# Fitting a nanobody to a DUF4864 protein

A methionine on a helix sits at the center of this binding site, flanked by a tyrosine and a glutamine. The target is a DUF4864 domain-containing protein from Marinobacter mobilis, and the binder is a nanobody. Structures and outcomes alike are computed rather than measured, with each sequence change judged by its predicted interface.

Target: MPLARTLIPLLLVTTLLMPAGSRAEPSVGLVLPDRQAVHTQTSDFMARVASNQVEAAYQQLRPFLGVASEPFDQSAREADAYFQMVTGQVGQPLASVHLHSDGIGEHFYRETWLQKFNTAAIAWTLTFYRPHDDWKLVGVSYSTDLDALYQPQ

Starting nanobody: QVQLQESGGGLVQAGGSLRLSCAAAGRTSGIFFVGWFRQAPGKEREFVGTMDMADGSTYYADSVKGRFIISRDNAKNTVYLQMNSLKPEDTAVYYCAAAVEGGGGESPRIYWGQGTQVTVSS

Structure prediction before any mutation:
Amino acid sequence: MPLARTLIPLLLVTTLLMPAGSRAEPSVGLVLPDRQAVHTQTSDFMARVASNQVEAAYQQLRPFLGVASEPFDQSAREADAYFQMVTGQVGQPLASVHLHSDGIGEHFYRETWLQKFNTAAIAWTLTFYRPHDDWKLVGVSYSTDLDALYQPQ
Amino acid sequence: QVQLQESGGGLVQAGGSLRLSCAAAGRTSGIFFVGWFRQAPGKEREFVGTMDMADGSTYYADSVKGRFIISRDNAKNTVYLQMNSLKPEDTAVYYCAAAVEGGGGESPRIYWGQGTQVTVSS
């Protein structure tokens, strides 16, 4: 009576290349290697803005700064206060829409977005600079002056 | 530039009332919103309410709606916050804020007062 031991195996688990989701990494010094990586971040930013989470949206972009953090943090606080007053007057945001992108060679990259409300719209501009190989955030602005949106691209 | 000066804070018993003032000086013609914010120790700044300076319309956070009233006196360049039926949880430093359009595609600027303490005892 031979008992053959079957050496099986091995559940094959194809490693899902999920980096260890069990570790929190510092977000300082993160890199944006190309314009698609930039657009993923700006899309996430505008989604948070459309959810009335303006300060959180700024904090999400903070790791990619190419400028001093204190002026950026001050701008985040100012934007948060402004949009709380705007939302009070014109209601919650309805949507965010990517309008266009523009560049100055491989050195600057800018995205223009529209944040829609029932009775208003606000244009957002996010500007990135490439000093070496990575894109760095150098500007976030918003305006109710929509005349610039009619200018040729 | 705009300078804002709050006044009227103090100590009051629960159920009482206070009126805060926010006097604006400087280039006040560019102000589009005046808002009130508050910050309790160890907490995030909280929106209280706002006035659109074009038409005087107002909006309030749910936590203060029906108890707080924003008004203005244009001759004095002053916005008021009337706080009624005060509760201990209204204890905070209260700040007024003025939103000024940047013009020329610049982001709006926010100018803040120094804050005034409101303490509501139980």

Numbering is sequential along each chain and follows no antibody scheme. At the start, binder framework residues F37 and F47 pack against target M85. The binder's CDR2 loop meets target G88 and Q89, while CDR3 reaches Y82 and the strand residue Y142. Each trial modifies the current lead, initially this starting design.

## Y59H/I110Y

With Y59H/I110Y, predicted binding worsens sharply. In the lead, binder Y59 lies against target G88, and I110 in CDR3 against E78 and Y82. The variant has no reliable pose, so contacts cannot tell us which replacement is responsible.

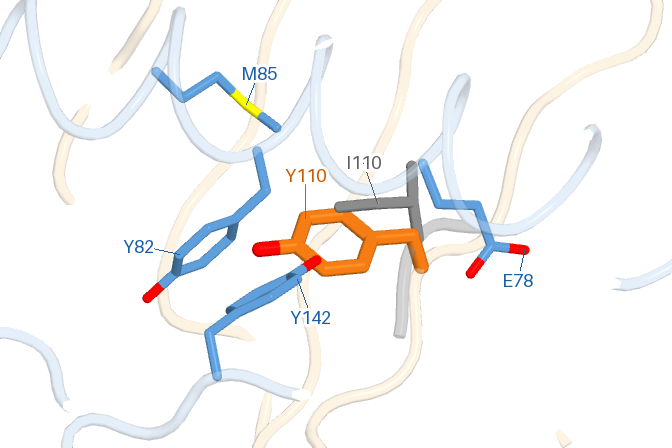
I110Y overlaid on the lead's pose near target E78, Y82, M85 and Y142, with the old side chain gray, the new one orange and target residues blue. Throughout, dashed lines are the polar contacts of just the one model drawn; the description keeps to bonds found in a majority of the models.

## T58S/Y59L

T58S/Y59L yields a binder expected to grip less firmly than the current lead. In CDR2, S58 loses threonine's faint touch on target Q89, and L59 still meets G88, but the pose shifts. A flat ring may cover glycine's exposed backbone better than leucine does.

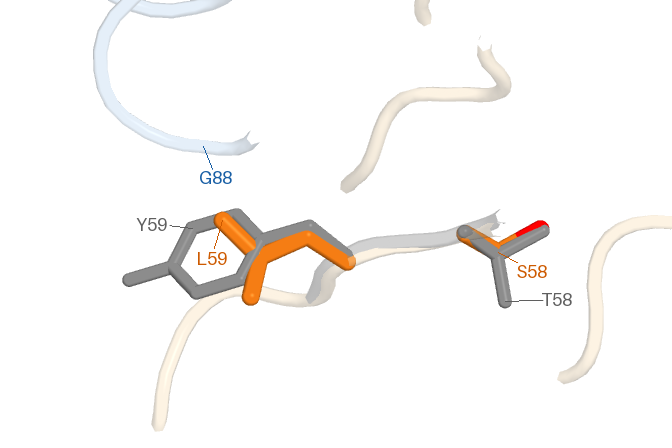
T58S/Y59L near target G88, with the old binder superimposed on the new pose.

## A99V/P108V

Modeled engagement by the A99V/P108V variant falls steeply. Both original CDR3 residues pack against target Y82, and P108 also meets Y142. No dependable pose emerges; valine might crowd position 99, or the loop might need proline's rigidity.

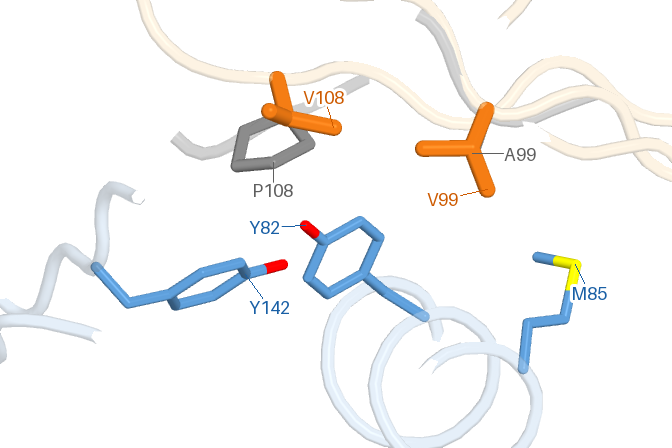
A99V/P108V overlaid on the lead's pose near target Y82, M85 and Y142.

## F32Y/F33L

Next comes F32Y/F33L, which appears in the model to enhance binding. In CDR1, F32 had no steady contact, whereas Y32 hydrogen-bonds to target Y82. L33 gives up phenylalanine's contact with Y82 but keeps M85, V86 and Q89. The pose shifts, and binder I110 loses target E78.

The added hydroxyl plausibly supplies a polar partner for Y82 while leucine preserves the nonpolar packing. Both replacements carry forward.

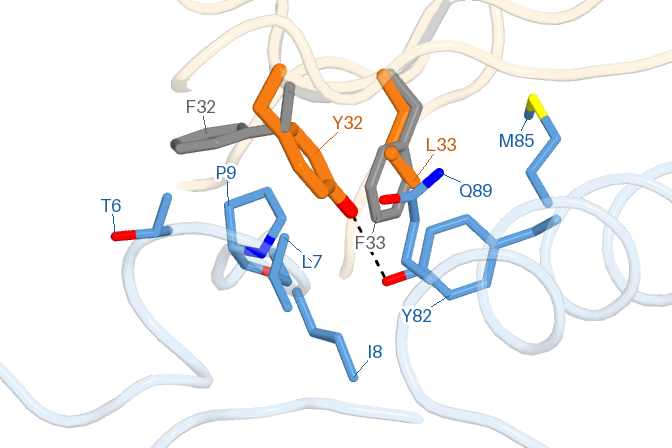
F32Y/F33L near target Y82, M85 and Q89, with the old binder superimposed on the new pose.

## G102V/P108F

For G102V/P108F, predicted binding weakens. Position 102 makes no steady contact either way, and F108 meets the same two target tyrosines as proline. Binder Y59 gains target T87, but A99 loses Y82 and S107 loses its hydrogen bond to the Y142 backbone. Proline may be holding its CDR3 neighbors in place.

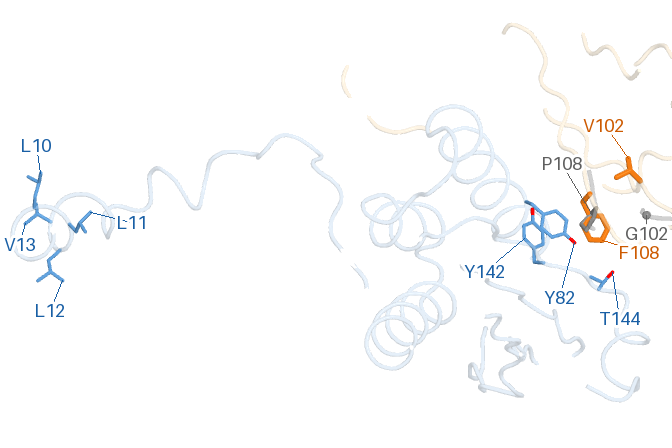
G102V/P108F with target Y82, Y142, T144 and L10 through V13.

## D55S/E101P/E106G

D55S/E101P/E106G gives a firmer predicted grip and becomes the current lead. Positions 55 in CDR2 and 101 in CDR3 have no steady contact before or after, and 106 merely trades a graze of target S143 for one of Y142. Elsewhere, binder T50 picks up packing against target Q89, and the S57 backbone hydrogen-bonds to it.

Direct contacts at the replaced positions explain little. Removing three negative charges or reshaping the loops may help.

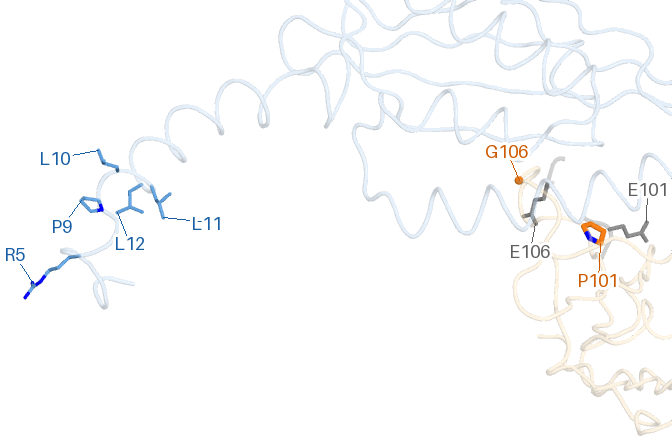
E101P/E106G with target R5 and P9 through L12.

## V34L/G35V

Computed engagement drops markedly with V34L/G35V. Both original CDR1 residues only brush target M85, and the variant cannot be placed with confidence. Extra bulk might disturb the nanobody's core or crowd the methionine.

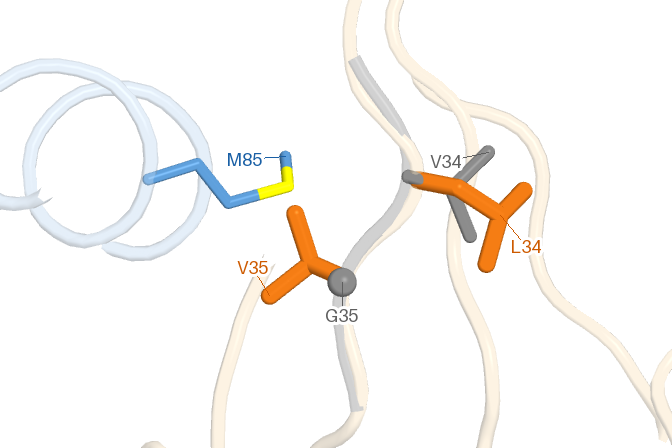
V34L/G35V overlaid on the lead's pose near target M85.

## T50F/M51I

The model suggests that T50F/M51I badly impairs binding. In CDR2, F50 adds target G88 to threonine's contacts with M85 and Q89, while I51 loses a marginal touch on Q89. Binder D52 switches from packing against Q89 to hydrogen-bonding with it, and S107 gains a backbone bond to Y142.

However, binder L33 loses Q89, as does the S57 backbone. The large ring may disrupt the fit around this glutamine.

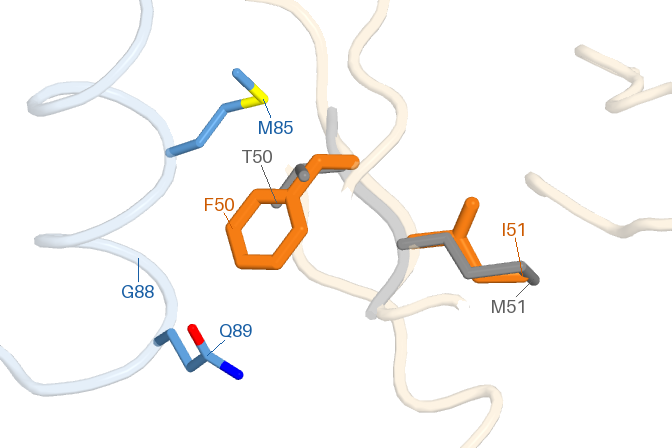
T50F/M51I near target M85, G88 and Q89, with the old binder superimposed on the new pose.

## L33V/I110W

With L33V/I110W, predicted binding is much poorer. In the lead, binder L33 covers target M85 and Q89, and I110 meets E78 and Y82. No trustworthy pose remains. As in the I110Y pair, an aromatic at 110 may be too bulky, though the shorter valine could also matter.

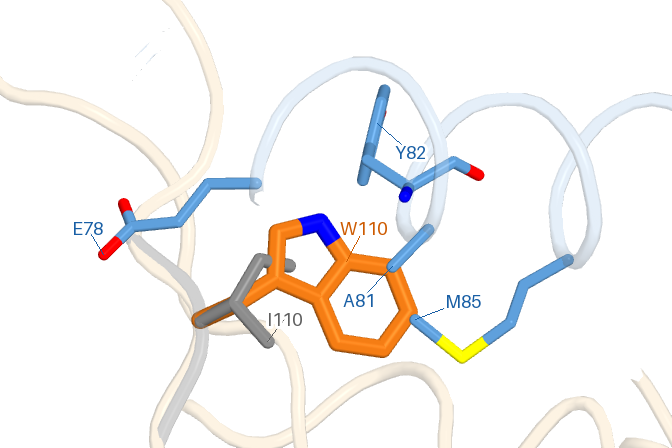
I110W overlaid on the lead's pose near target E78, A81, Y82 and M85.

## T50K/S107R

T50K/S107R loosens the expected grip. K50 keeps target M85 and hydrogen-bonds to Q89, while R107 packs on Y142 without serine's bond to its backbone. Binder D52 bonds to Q89, and A97 and I110 gain M85, but Y32 stops packing on Y82, and both L33 and the S57 backbone lose Q89. Long, charged side chains seem poor substitutes for short hydroxyl-bearing ones here.

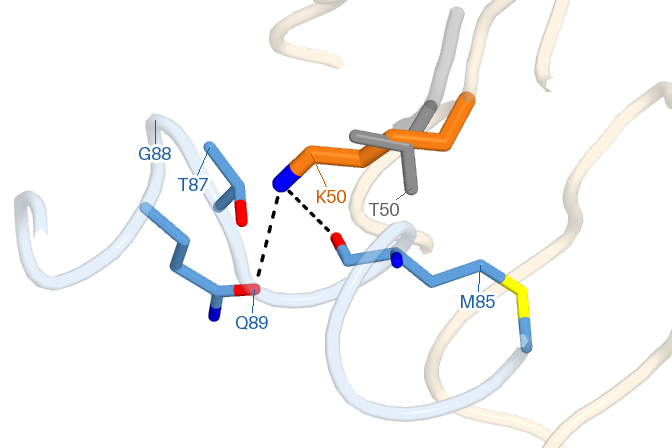
T50K near target M85, T87, G88 and Q89.

## Y32M/A97F

Predicted engagement by Y32M/A97F declines severely. Methionine cannot reproduce the hydroxyl bond from binder Y32 to target Y82, and phenylalanine puts a ring where A97, at the base of CDR3, just grazes M85. Without a credible pose, either remains a possible cause.

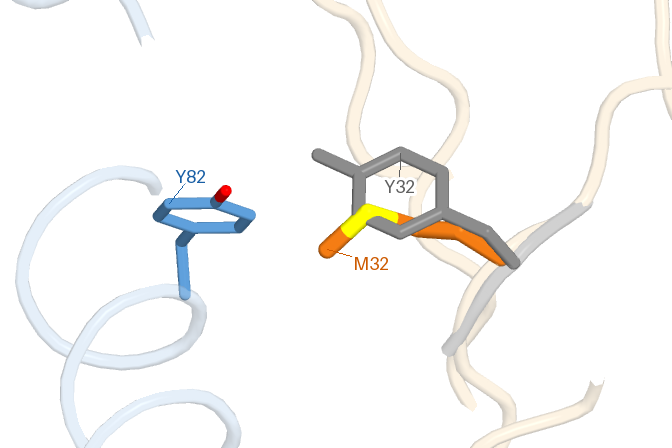
Y32M overlaid on the lead's pose near target Y82.

## V34D/T50I/A97G

Modeled together, V34D/T50I/A97G appear to impair binding. Positions 34 and 97 still only skim target M85, and I50 keeps M85 but loses Q89. Binder Y59 gains Q89 and I110 gains A81, while Y32 stops packing on Y82.

Again D52 swaps packing for a hydrogen bond to Q89, and the S57 backbone bond disappears. Aspartate at the usually buried position 34 may add a cost of its own.

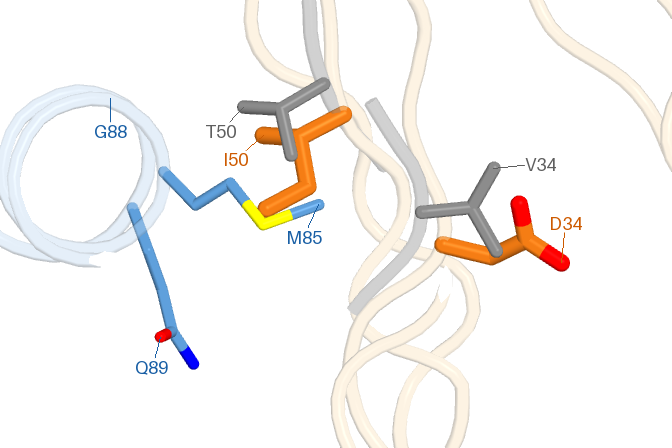
V34D/T50I near target M85, G88 and Q89.

## D52R/G106Y/S107L

Under D52R/G106Y/S107L, computed binding worsens greatly. R52 packs on target Q89 as aspartate did, and Y106 makes no steady contact. L107 covers S141 and Y142 but has no hydroxyl to bond with the Y142 backbone. Binder L33 gains V86, while Y32 loses its packing on Y82. Added nonpolar contact seems not to repay these losses.

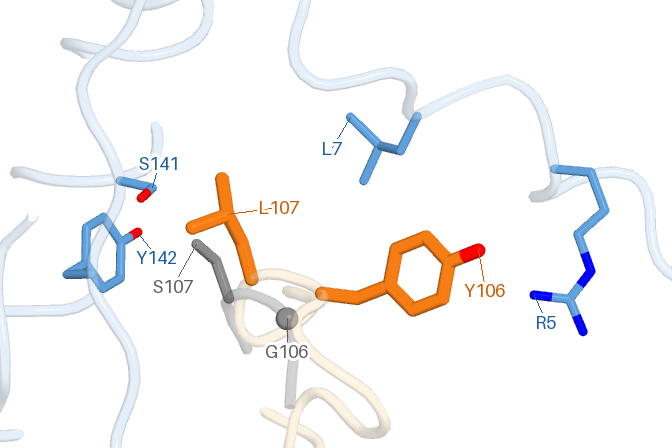
G106Y/S107L near target S141 and Y142, with the old binder superimposed on the new pose.

## A54G/I110L

A54G/I110L yields a binder predicted to hold on more firmly, and it becomes the current lead. Position 54 in CDR2 has no steady contact either way. L110 keeps isoleucine's contacts with target E78 and Y82 and adds A81 and M85.

Leucine branches farther from the backbone, which probably lets it fit this helix face better, although A54G may contribute. The gain comes despite binder E44 approaching the like-charged target E55.

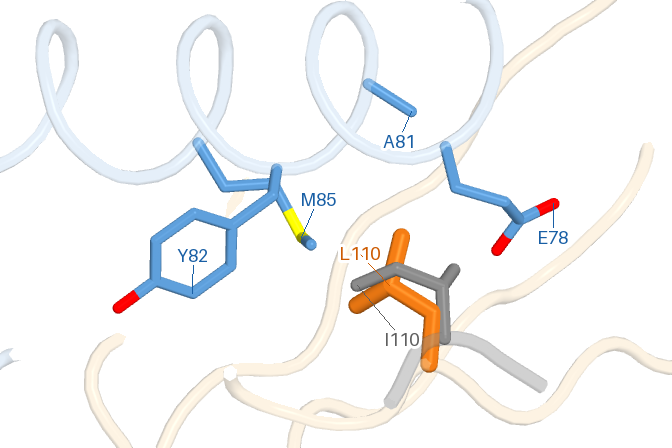
I110L near target E78, A81, Y82 and M85.

## T50I/S107Y

Modeled engagement wanes with T50I/S107Y, and the pose shifts. I50 touches target G88 as well as M85 and Q89. Y107 packs on Y142 and hydrogen-bonds to it, but serine's bond to the backbone is gone. Binder D52 again trades packing for a bond to Q89, while S57 loses both of its bonds there, which may explain the decline.

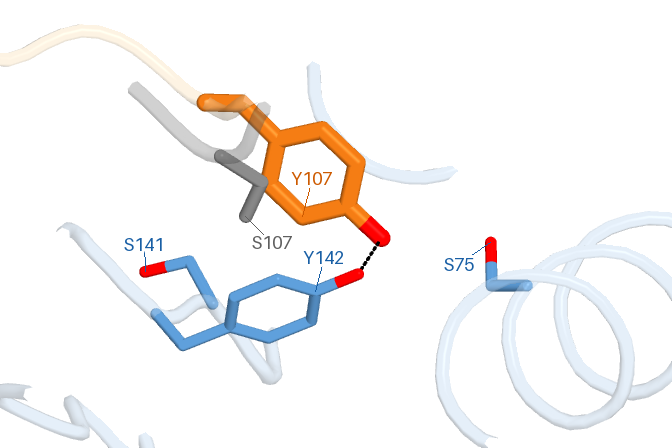
S107Y with target S75, S141 and Y142.

## The resulting design

The best design carries F32Y/F33L/A54G/D55S/E101P/E106G/I110L. Its interface is confidently modeled, and its predicted binding is far better than at the start.

Final nanobody: QVQLQESGGGLVQAGGSLRLSCAAAGRTSGIYLVGWFRQAPGKEREFVGTMDMGSGSTYYADSVKGRFIISRDNAKNTVYLQMNSLKPEDTAVYYCAAAVPGGGGGSPRLYWGQGTQVTVSS

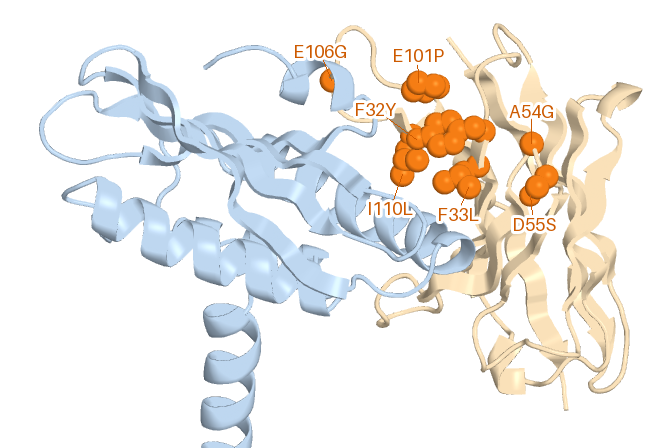
The final complex, with the target pale blue, the binder pale orange and side chains that differ from the start as orange spheres.

## What this target wants

The predictions favor a nonpolar cradle around target M85, built from binder L33, F37, F47 and L110, with W112 alongside on E78 and A81. Target Y82 suits a hydrogen-bonding tyrosine at 32 and compact packing from A99 and P108. Binder Y59 covers G88, and R45 bonds to the R77 backbone.

Near target Q89 and Y142, they favor small polar side chains: T50, D52, S57 and S107. Every variant replacing T50 loses the S57 backbone bond to Q89, and every variant replacing S107 loses serine's bond to the Y142 backbone.

The predictions argue against enlarging those two residues, placing aromatics at 110, or adding bulk at 34, 35, 97 and 99. Since every trial combines replacements, these preferences remain inferences about individual positions.